Scientist: The target is a ketosteroid isomerase-like protein from Pseudonocardiaceae.

Target sequence: MTTTDTTPAARIIAALDALDVDRELIADGATAWHNFDDLDMALVDTFESVRTIRTKVPDFRFTDVRTTAPGDDGISVARYTFRGTLPDGGEVAAHACLVVHSDGGKVTRIEEYLDTAQLAPILALLA

Starting minibinder: LKPASWQDLIALRAILGLAKRAKTREEALGLRRKVESDGLTEKFPSETISRHFDEALERIRRAQ

Here is the predicted structure of the unmutated complex.
């Protein structure tokens, strides 16, 4: 049973974790949004965020990934935990939820919700 | 607005994320000063930046 492996939500998380900008999956002009900054950005630029974080937290990764199949409206959900080891040896675990919009087999938008208290040590490294 | 790089965007997002957890007025204002000193107020809409810090300061005031 691999239905979650073929869903847009599962595929976009796998692409981000692999730093694989998959143009067959990601629509031209796809956007991203995050609850803590309320900014729209190019979805492909979120790959730069993962890459940048990994220069400071080399083991930064998506764990405990669970996804839904898309409904008739093309909406699917991924839930996961960001994990990594900070330069000082501290461990981070930050829970997140991603709403994935897809159309015609391509992801058109992602909206990520997370608790900034849990992610704060990583945010501090980026600021 | 001046052109923003993806590095500018990452930095702004990080600072705004930290503002959500600021517990003191001093902490929130320090983050605001960092946005300013990094030149981000020239690259991103001022109303968006101000809203985040106004919300943080109001949250802190209410918690006193």
């Amino acid at each position: 049973m691999t239905t979650t492996d073929t869903t847009p939500a599962a595929r976009i998380i796998a692409a981000l974790d692999a730093l694989d900008v998959d143009r067959e999956l990601i629509a031209d002009g796809a956007t991203a949004w995050h609850n803590f900054d309320d900014l729209d950005m190019a979805l492909v630029d979120t790959f730069e965020s993962v890459r940048t974080i990994r220069t400071k937290v080399p083991d930064f990764r998506f764990t405990d990934v669970r996804t839904t199949a898309p409904g008739d409206d093309g909406i699917s959900v991924a839930r996961y935990t960001f994990r990594g080891t900070l330069p000082d040896g501290g461990e981070v675990a930050a829970h997140a939820c991603l709403v994935v919009h897809s159309d015609g087999g391509k992801v058109t938008r992602i909206e990520e919700y997370l608790d900034t208290a849990q992610l704060a040590p990583i945010l501090a490294l980026l600021a | 607005l001046k052109p923003a790089s993806w590095q500018d965007l990452i930095a702004l997002r990080a600072i705004l994320g930290l503002a959500k957890r600021a517990k003191t007025r001093e902490e929130a204002l320090g983050l605001r000063r960092k946005v300013e000193s990094d030149g981000l107020t020239e690259k991103f809409p001022s109303e968006t930046i101000s809203r985040h810090f106004d919300e943080a300061l109001e949250r802190i005031r209410r918690a006193q």

All structures and binding effects discussed here are computed predictions, not measurements.

The first design makes A14F in binder helix 1, where alanine rests against target L123, L126 and A127. What happens?

Colleague: Predicted affinity falls sharply, and the binder has no reliable placement on the target. The ring probably needs more room than this snug site offers. The starting sequence remains the template, the best design so far, on which the next is built.

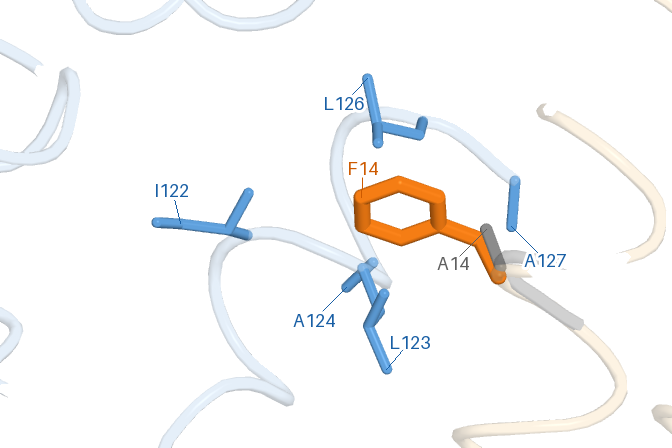
A14F is overlaid on the template's pose near target L123, L126 and A127, with the old side chain gray, the new one orange and target residues blue. These views use one predicted model apiece and draw its polar contacts as dashes; the text follows the consensus of the predictions, so the two can differ.

Scientist: Binder K20, also in helix 1, touches target F36 and T116. How does K20L fare?

Colleague: It is expected to be a much weaker binder, with no dependable pose. Lysine's flexible chain may lie against F36 while keeping its charge in water, which branched leucine could not imitate.

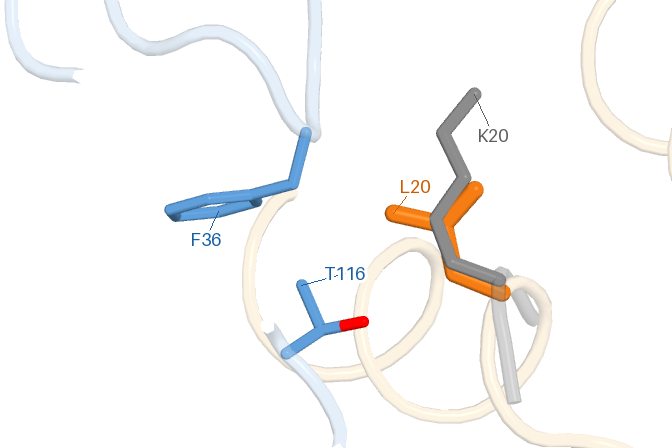
K20L is overlaid on the template's pose beside target F36 and T116.

Scientist: What about A14I, at the alanine facing target L123, L126 and A127?

Colleague: Predicted affinity decreases greatly, and the binding geometry becomes uncertain. Isoleucine branches close to the backbone, so it likely crowds these neighbours despite matching their hydrophobic character.

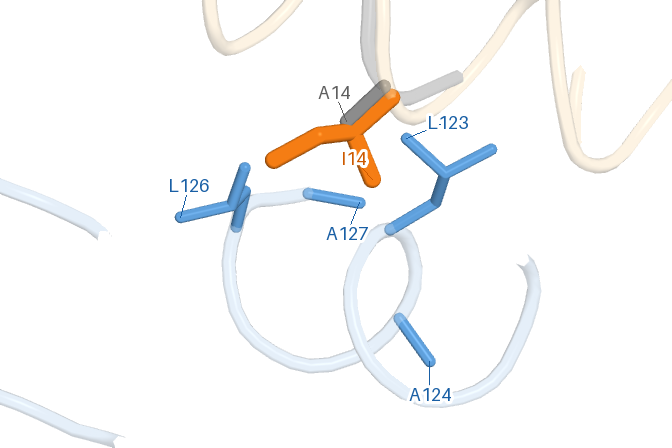
A14I is superimposed on the template's pose near target L123, L126 and A127.

Scientist: The binder's D38, in helix 2, has no consistent contact with the target. What does D38K do?

Colleague: The modelled interface improves, and D38K joins the template. The lysine only grazes target A127, the last residue of the modelled chain. Reversing the charge may suit that chain end and the generally acidic target.

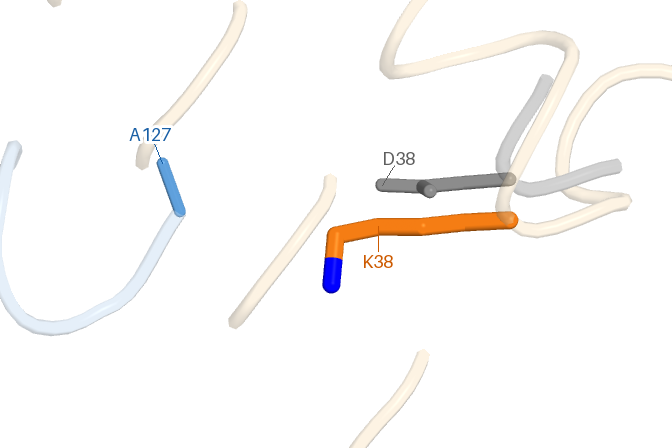
Binder D38K is shown with target A127.

Scientist: I15K puts a lysine in helix 1, where isoleine's hydrocarbon side chain lies against target A127. What follows?

Colleague: This design is predicted to bind far worse, and no trustworthy pose emerges. A charge is probably a poor replacement for nonpolar packing against the target's alanine.

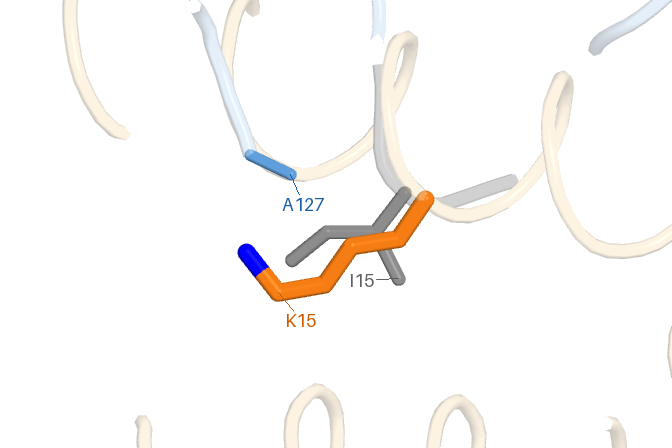
Binder I15K is shown beside target A127.

Scientist: Near the start of helix 1, binder W6 leans on target E48. What comes of W6I?

Colleague: Predicted affinity rises substantially, so the template now carries W6I+D38K. Isoleucine touches target D45 as well as E48, and binder Q7 gains a hydrogen bond to target T52. The smaller side chain may let this end settle closer to the target helix.

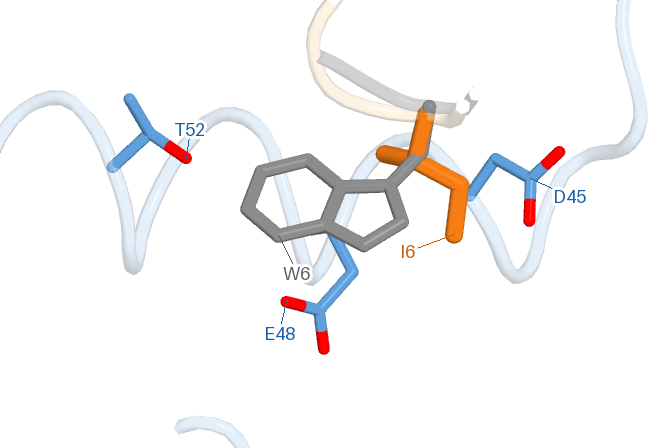
W6I appears with target D45, E48 and T52.

Scientist: On this template, binder A14 still meets target L123, L126 and A127. How does A14F behave here?

Colleague: The modelled interface deteriorates markedly. Phenylalanine keeps those neighbours and reaches target I53, but binder I10 loses its contact with target L126. The ring seems to fit only by disturbing nearby packing.

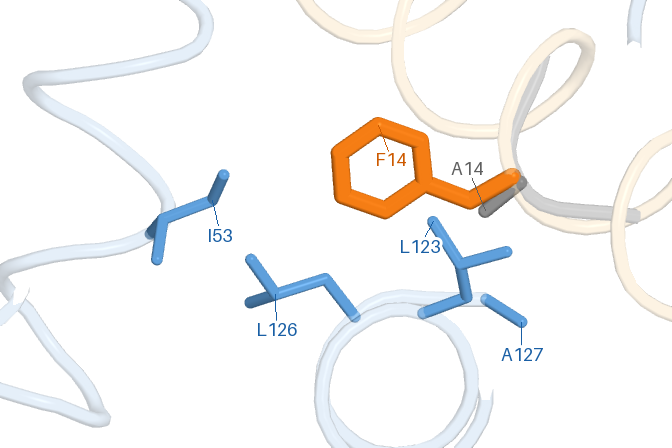
A14F appears among target I53, L123, L126 and A127.

Scientist: Binder R13, in helix 1, hydrogen-bonds to target H34 and S49, forms a salt bridge with D37, and lies against H34, F36, D37 and M41. What is the effect of R13Y?

Colleague: Predicted affinity falls steeply, leaving no convincing bound arrangement. Tyrosine lacks arginine's positive charge and spread of hydrogen-bond donors, so it presumably cannot sustain that network.

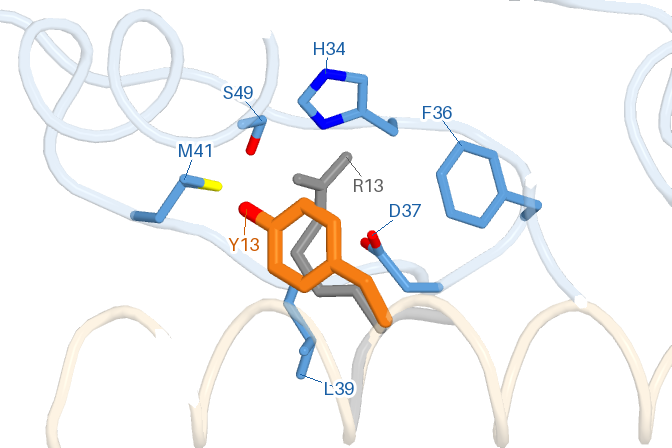
R13Y is overlaid on the template's pose with target H34, F36, D37, M41 and S49.

Scientist: Toward the end of helix 1, binder R21 contacts target T116 and A117. And R21Y?

Colleague: Predicted affinity is about the same, and the template keeps arginine. Tyrosine retains target A117 and exchanges T116 for A120, plausibly an even trade in packing.

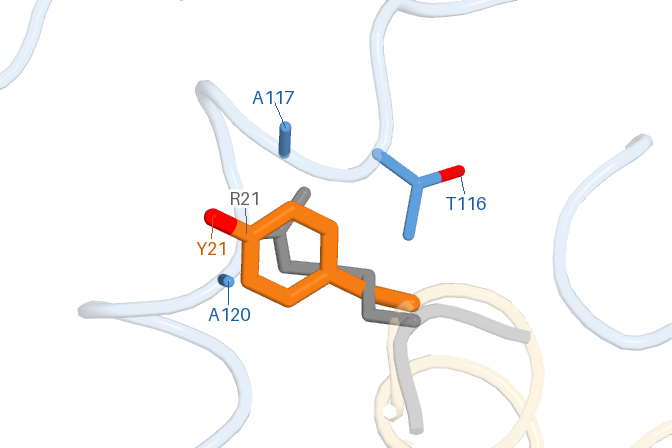
R21Y is drawn with target T116, A117 and A120.

Scientist: K38I replaces the helix 2 lysine that brushes target A127. How does that compare?

Colleague: It is expected to be a far weaker binder than the template. Isoleucine makes no lasting target contact. Losing the charge could matter, but so faint a contact does not explain the size of the drop.

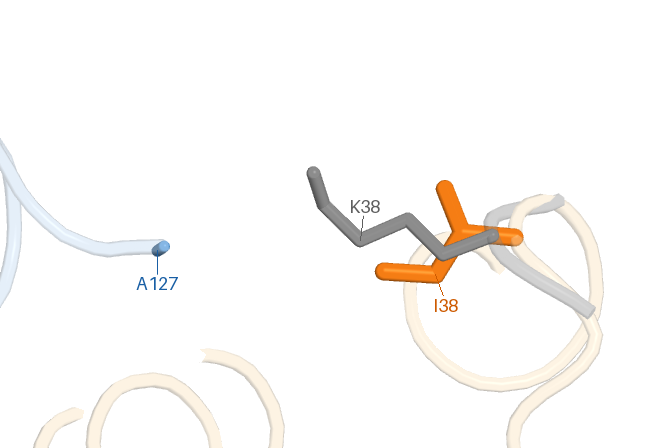
Binder K38I is drawn near target A127.

Scientist: Binder L18, in helix 1, nestles against target A120, L123 and A124. What does L18P give?

Colleague: Predicted affinity decreases drastically, and the binder cannot be placed with confidence. Proline lacks the backbone hydrogen-bond donor a helix relies on, so it likely distorts helix 1 while also removing leucine's packing.

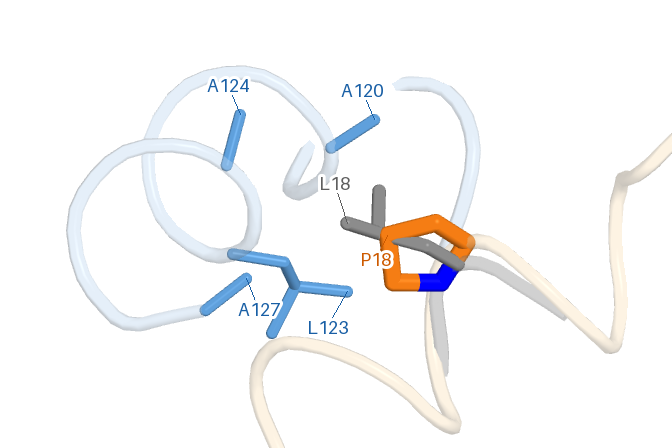
L18P is superimposed on the template's pose near target A120, L123 and A124.

Scientist: In the same helix, binder L16 touches D37 in a target loop. How does L16R turn out?

Colleague: The modelled interface deteriorates considerably. Arginine still touches target D37 and even adds a hydrogen bond to its backbone, so the contacts do not account for the result. Perhaps confining a charged, flexible side chain costs more than that bond returns.

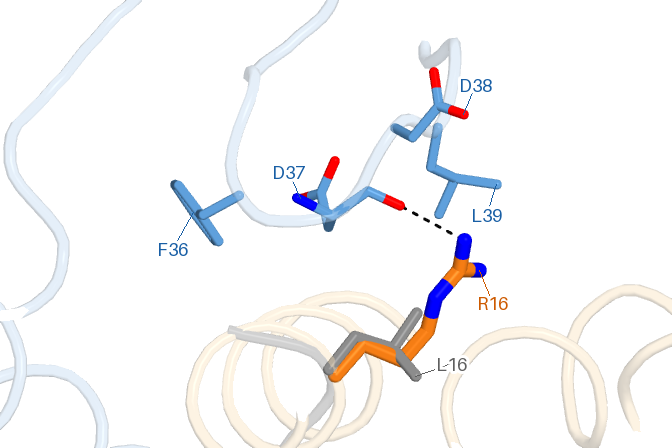
L16R is shown with target F36, D37, D38 and L39.

Scientist: L18Y puts an aromatic ring where leucine meets target A120, L123 and A124. What is predicted?

Colleague: The design is predicted to bind much worse, without a well-defined pose. Tyrosine may be too long and rigid for this patch, and its hydroxyl has no obvious partner among those nonpolar side chains.

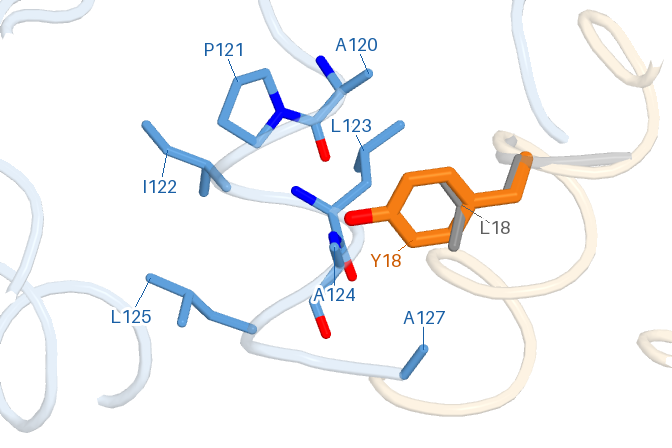
L18Y is overlaid on the template's pose beside target A120, L123, A124 and A127.

Scientist: What about R21V, at the arginine lying against target T116 and A117?

Colleague: Predicted affinity increases, and the template becomes W6I+R21V+D38K. Valine touches the same target residues, so new partners are not the explanation. Since tyrosine also removes the charge without a benefit, valine's compact shape may be what helps.

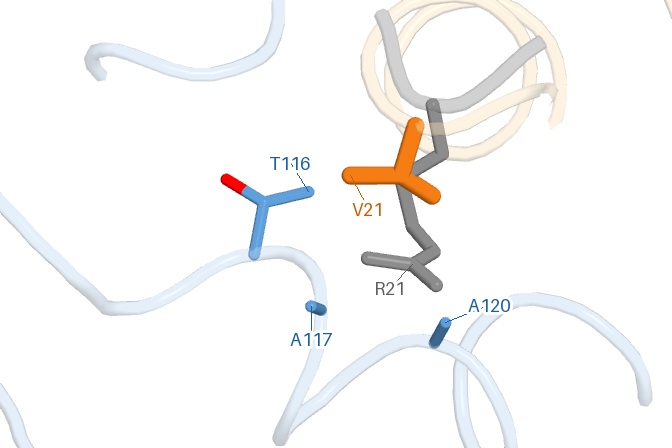
R21V appears beside target T116, A117 and A120.

Scientist: With that valine present, binder K38 still skims target A127. What does K38I do now?

Colleague: Predicted affinity is essentially unchanged, and lysine stays in the template. Isoleucine has no persistent target contact, and binder K34 loses its contact with target A127. The earlier penalty therefore seems to depend on the surrounding sequence, though the contacts do not show why.

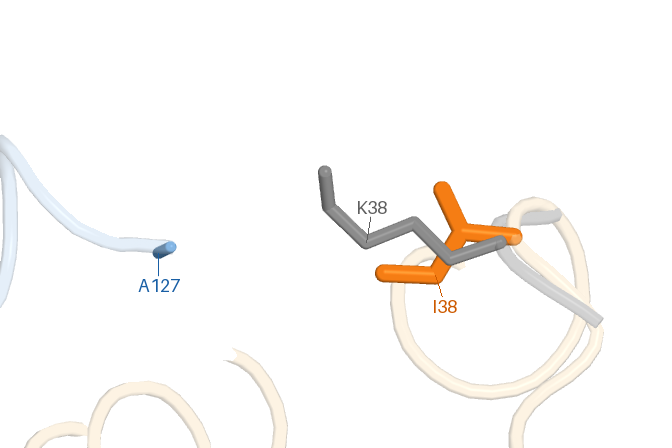
Binder K38I appears with target A127.

Scientist: Binder L12, in helix 1, makes only glancing contact with target L39. How does L12V fare?

Colleague: It is predicted to bind about as well, so the template stands. Valine also just reaches target L39. Binder L9 gains contact with target D45, binder H52 shifts its hydrogen bond from the backbone of target D37 to that of F36, and binder Q7 loses its bond to target T52. These changes may roughly cancel.

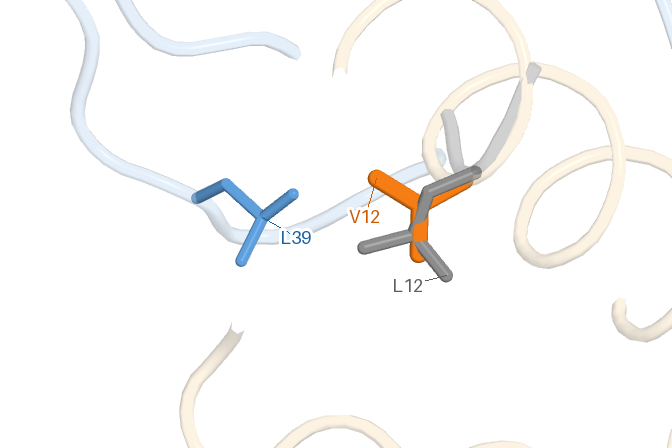
Binder L12V is shown next to target L39.

Scientist: What happens with A14Y, where alanine sits against target L123, L126 and A127?

Colleague: Predicted affinity falls. Tyrosine adds contacts with target F36 and I53, but binder I10 parts from target L126, as it does with phenylalanine. Again, extra reach probably comes at the expense of a close fit.

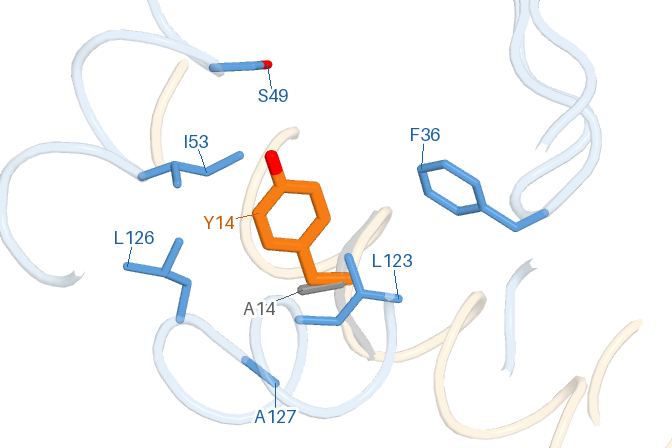
A14Y is drawn among target F36, I53, L123, L126 and A127.

Scientist: And L18W, replacing the leucine that contacts target A120, L123 and A124?

Colleague: The modelled interface deteriorates severely. Tryptophan keeps target A124 and reaches A127 but loses A120 and L123, suggesting that the large ring cannot sit where leucine does.

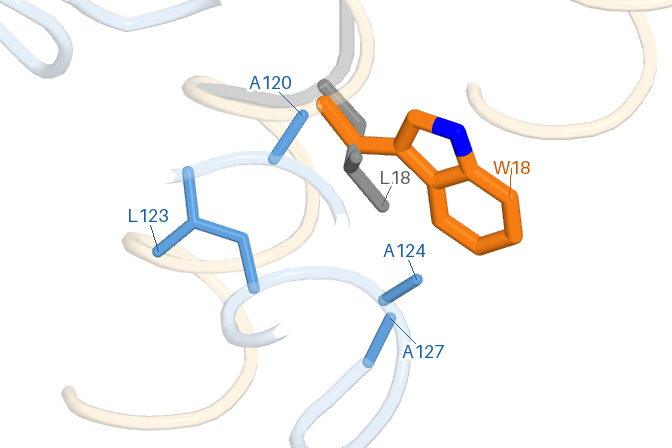
L18W is shown with target A120, L123, A124 and A127.

Scientist: Which design comes out best overall?

Colleague: The one carrying W6I+R21V+D38K. It is expected to be a much stronger binder than the start, and its interface is modelled with confidence.

Its sequence is: LKPASIQDLIALRAILGLAKVAKTREEALGLRRKVESKGLTEKFPSETISRHFDEALERIRRAQ

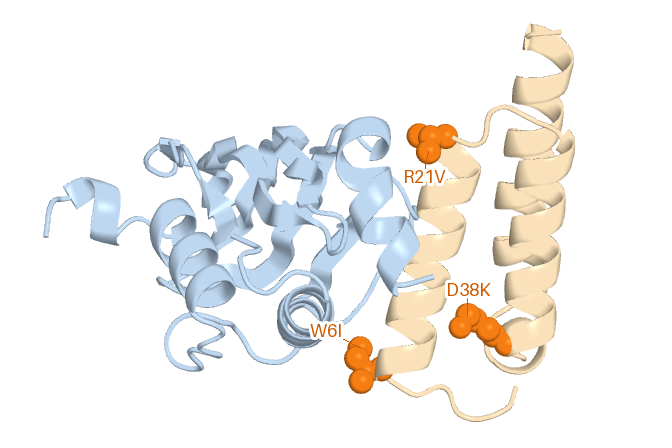
The whole final complex shows the target in pale blue and the binder in pale orange, with side chains that differ from the start as orange spheres.

Scientist: What does this target want from a binder?

Colleague: The predictions favor an interface carried by helix 1, with a polar anchor beside closely fitted nonpolar packing. Arginine at binder position 13 supplies the anchor, engaging target H34, D37 and S49. Alanine at 14, isoleucine at 15 and leucine at 18 cover the target's hydrophobic stretch from A120 to A127, while binder I10 spans target S49 and L126. Leucine at 16 and lysine at 20 are preferred against the target loop at D37 and F36.

Toward the ends of that helix, compact branched side chains are favored: isoleucine at 6 against target D45 and E48, and valine at 21 against target T116 and A117. Binder position 12 tolerates leucine or valine. At binder position 38, lysine is preferred to aspartate, though its advantage over isoleucine depends on the template. From helix 3, binder R51 forms a salt bridge with target D38 and binder H52 bonds to the backbone of target D37, but no substitution tests them.

The predictions argue against bulk at binder position 14, proline or large aromatics at 18, positive charge at 15 or 16, tyrosine at 13 and leucine at 20. They favor preserving a close fit over simply adding contacts.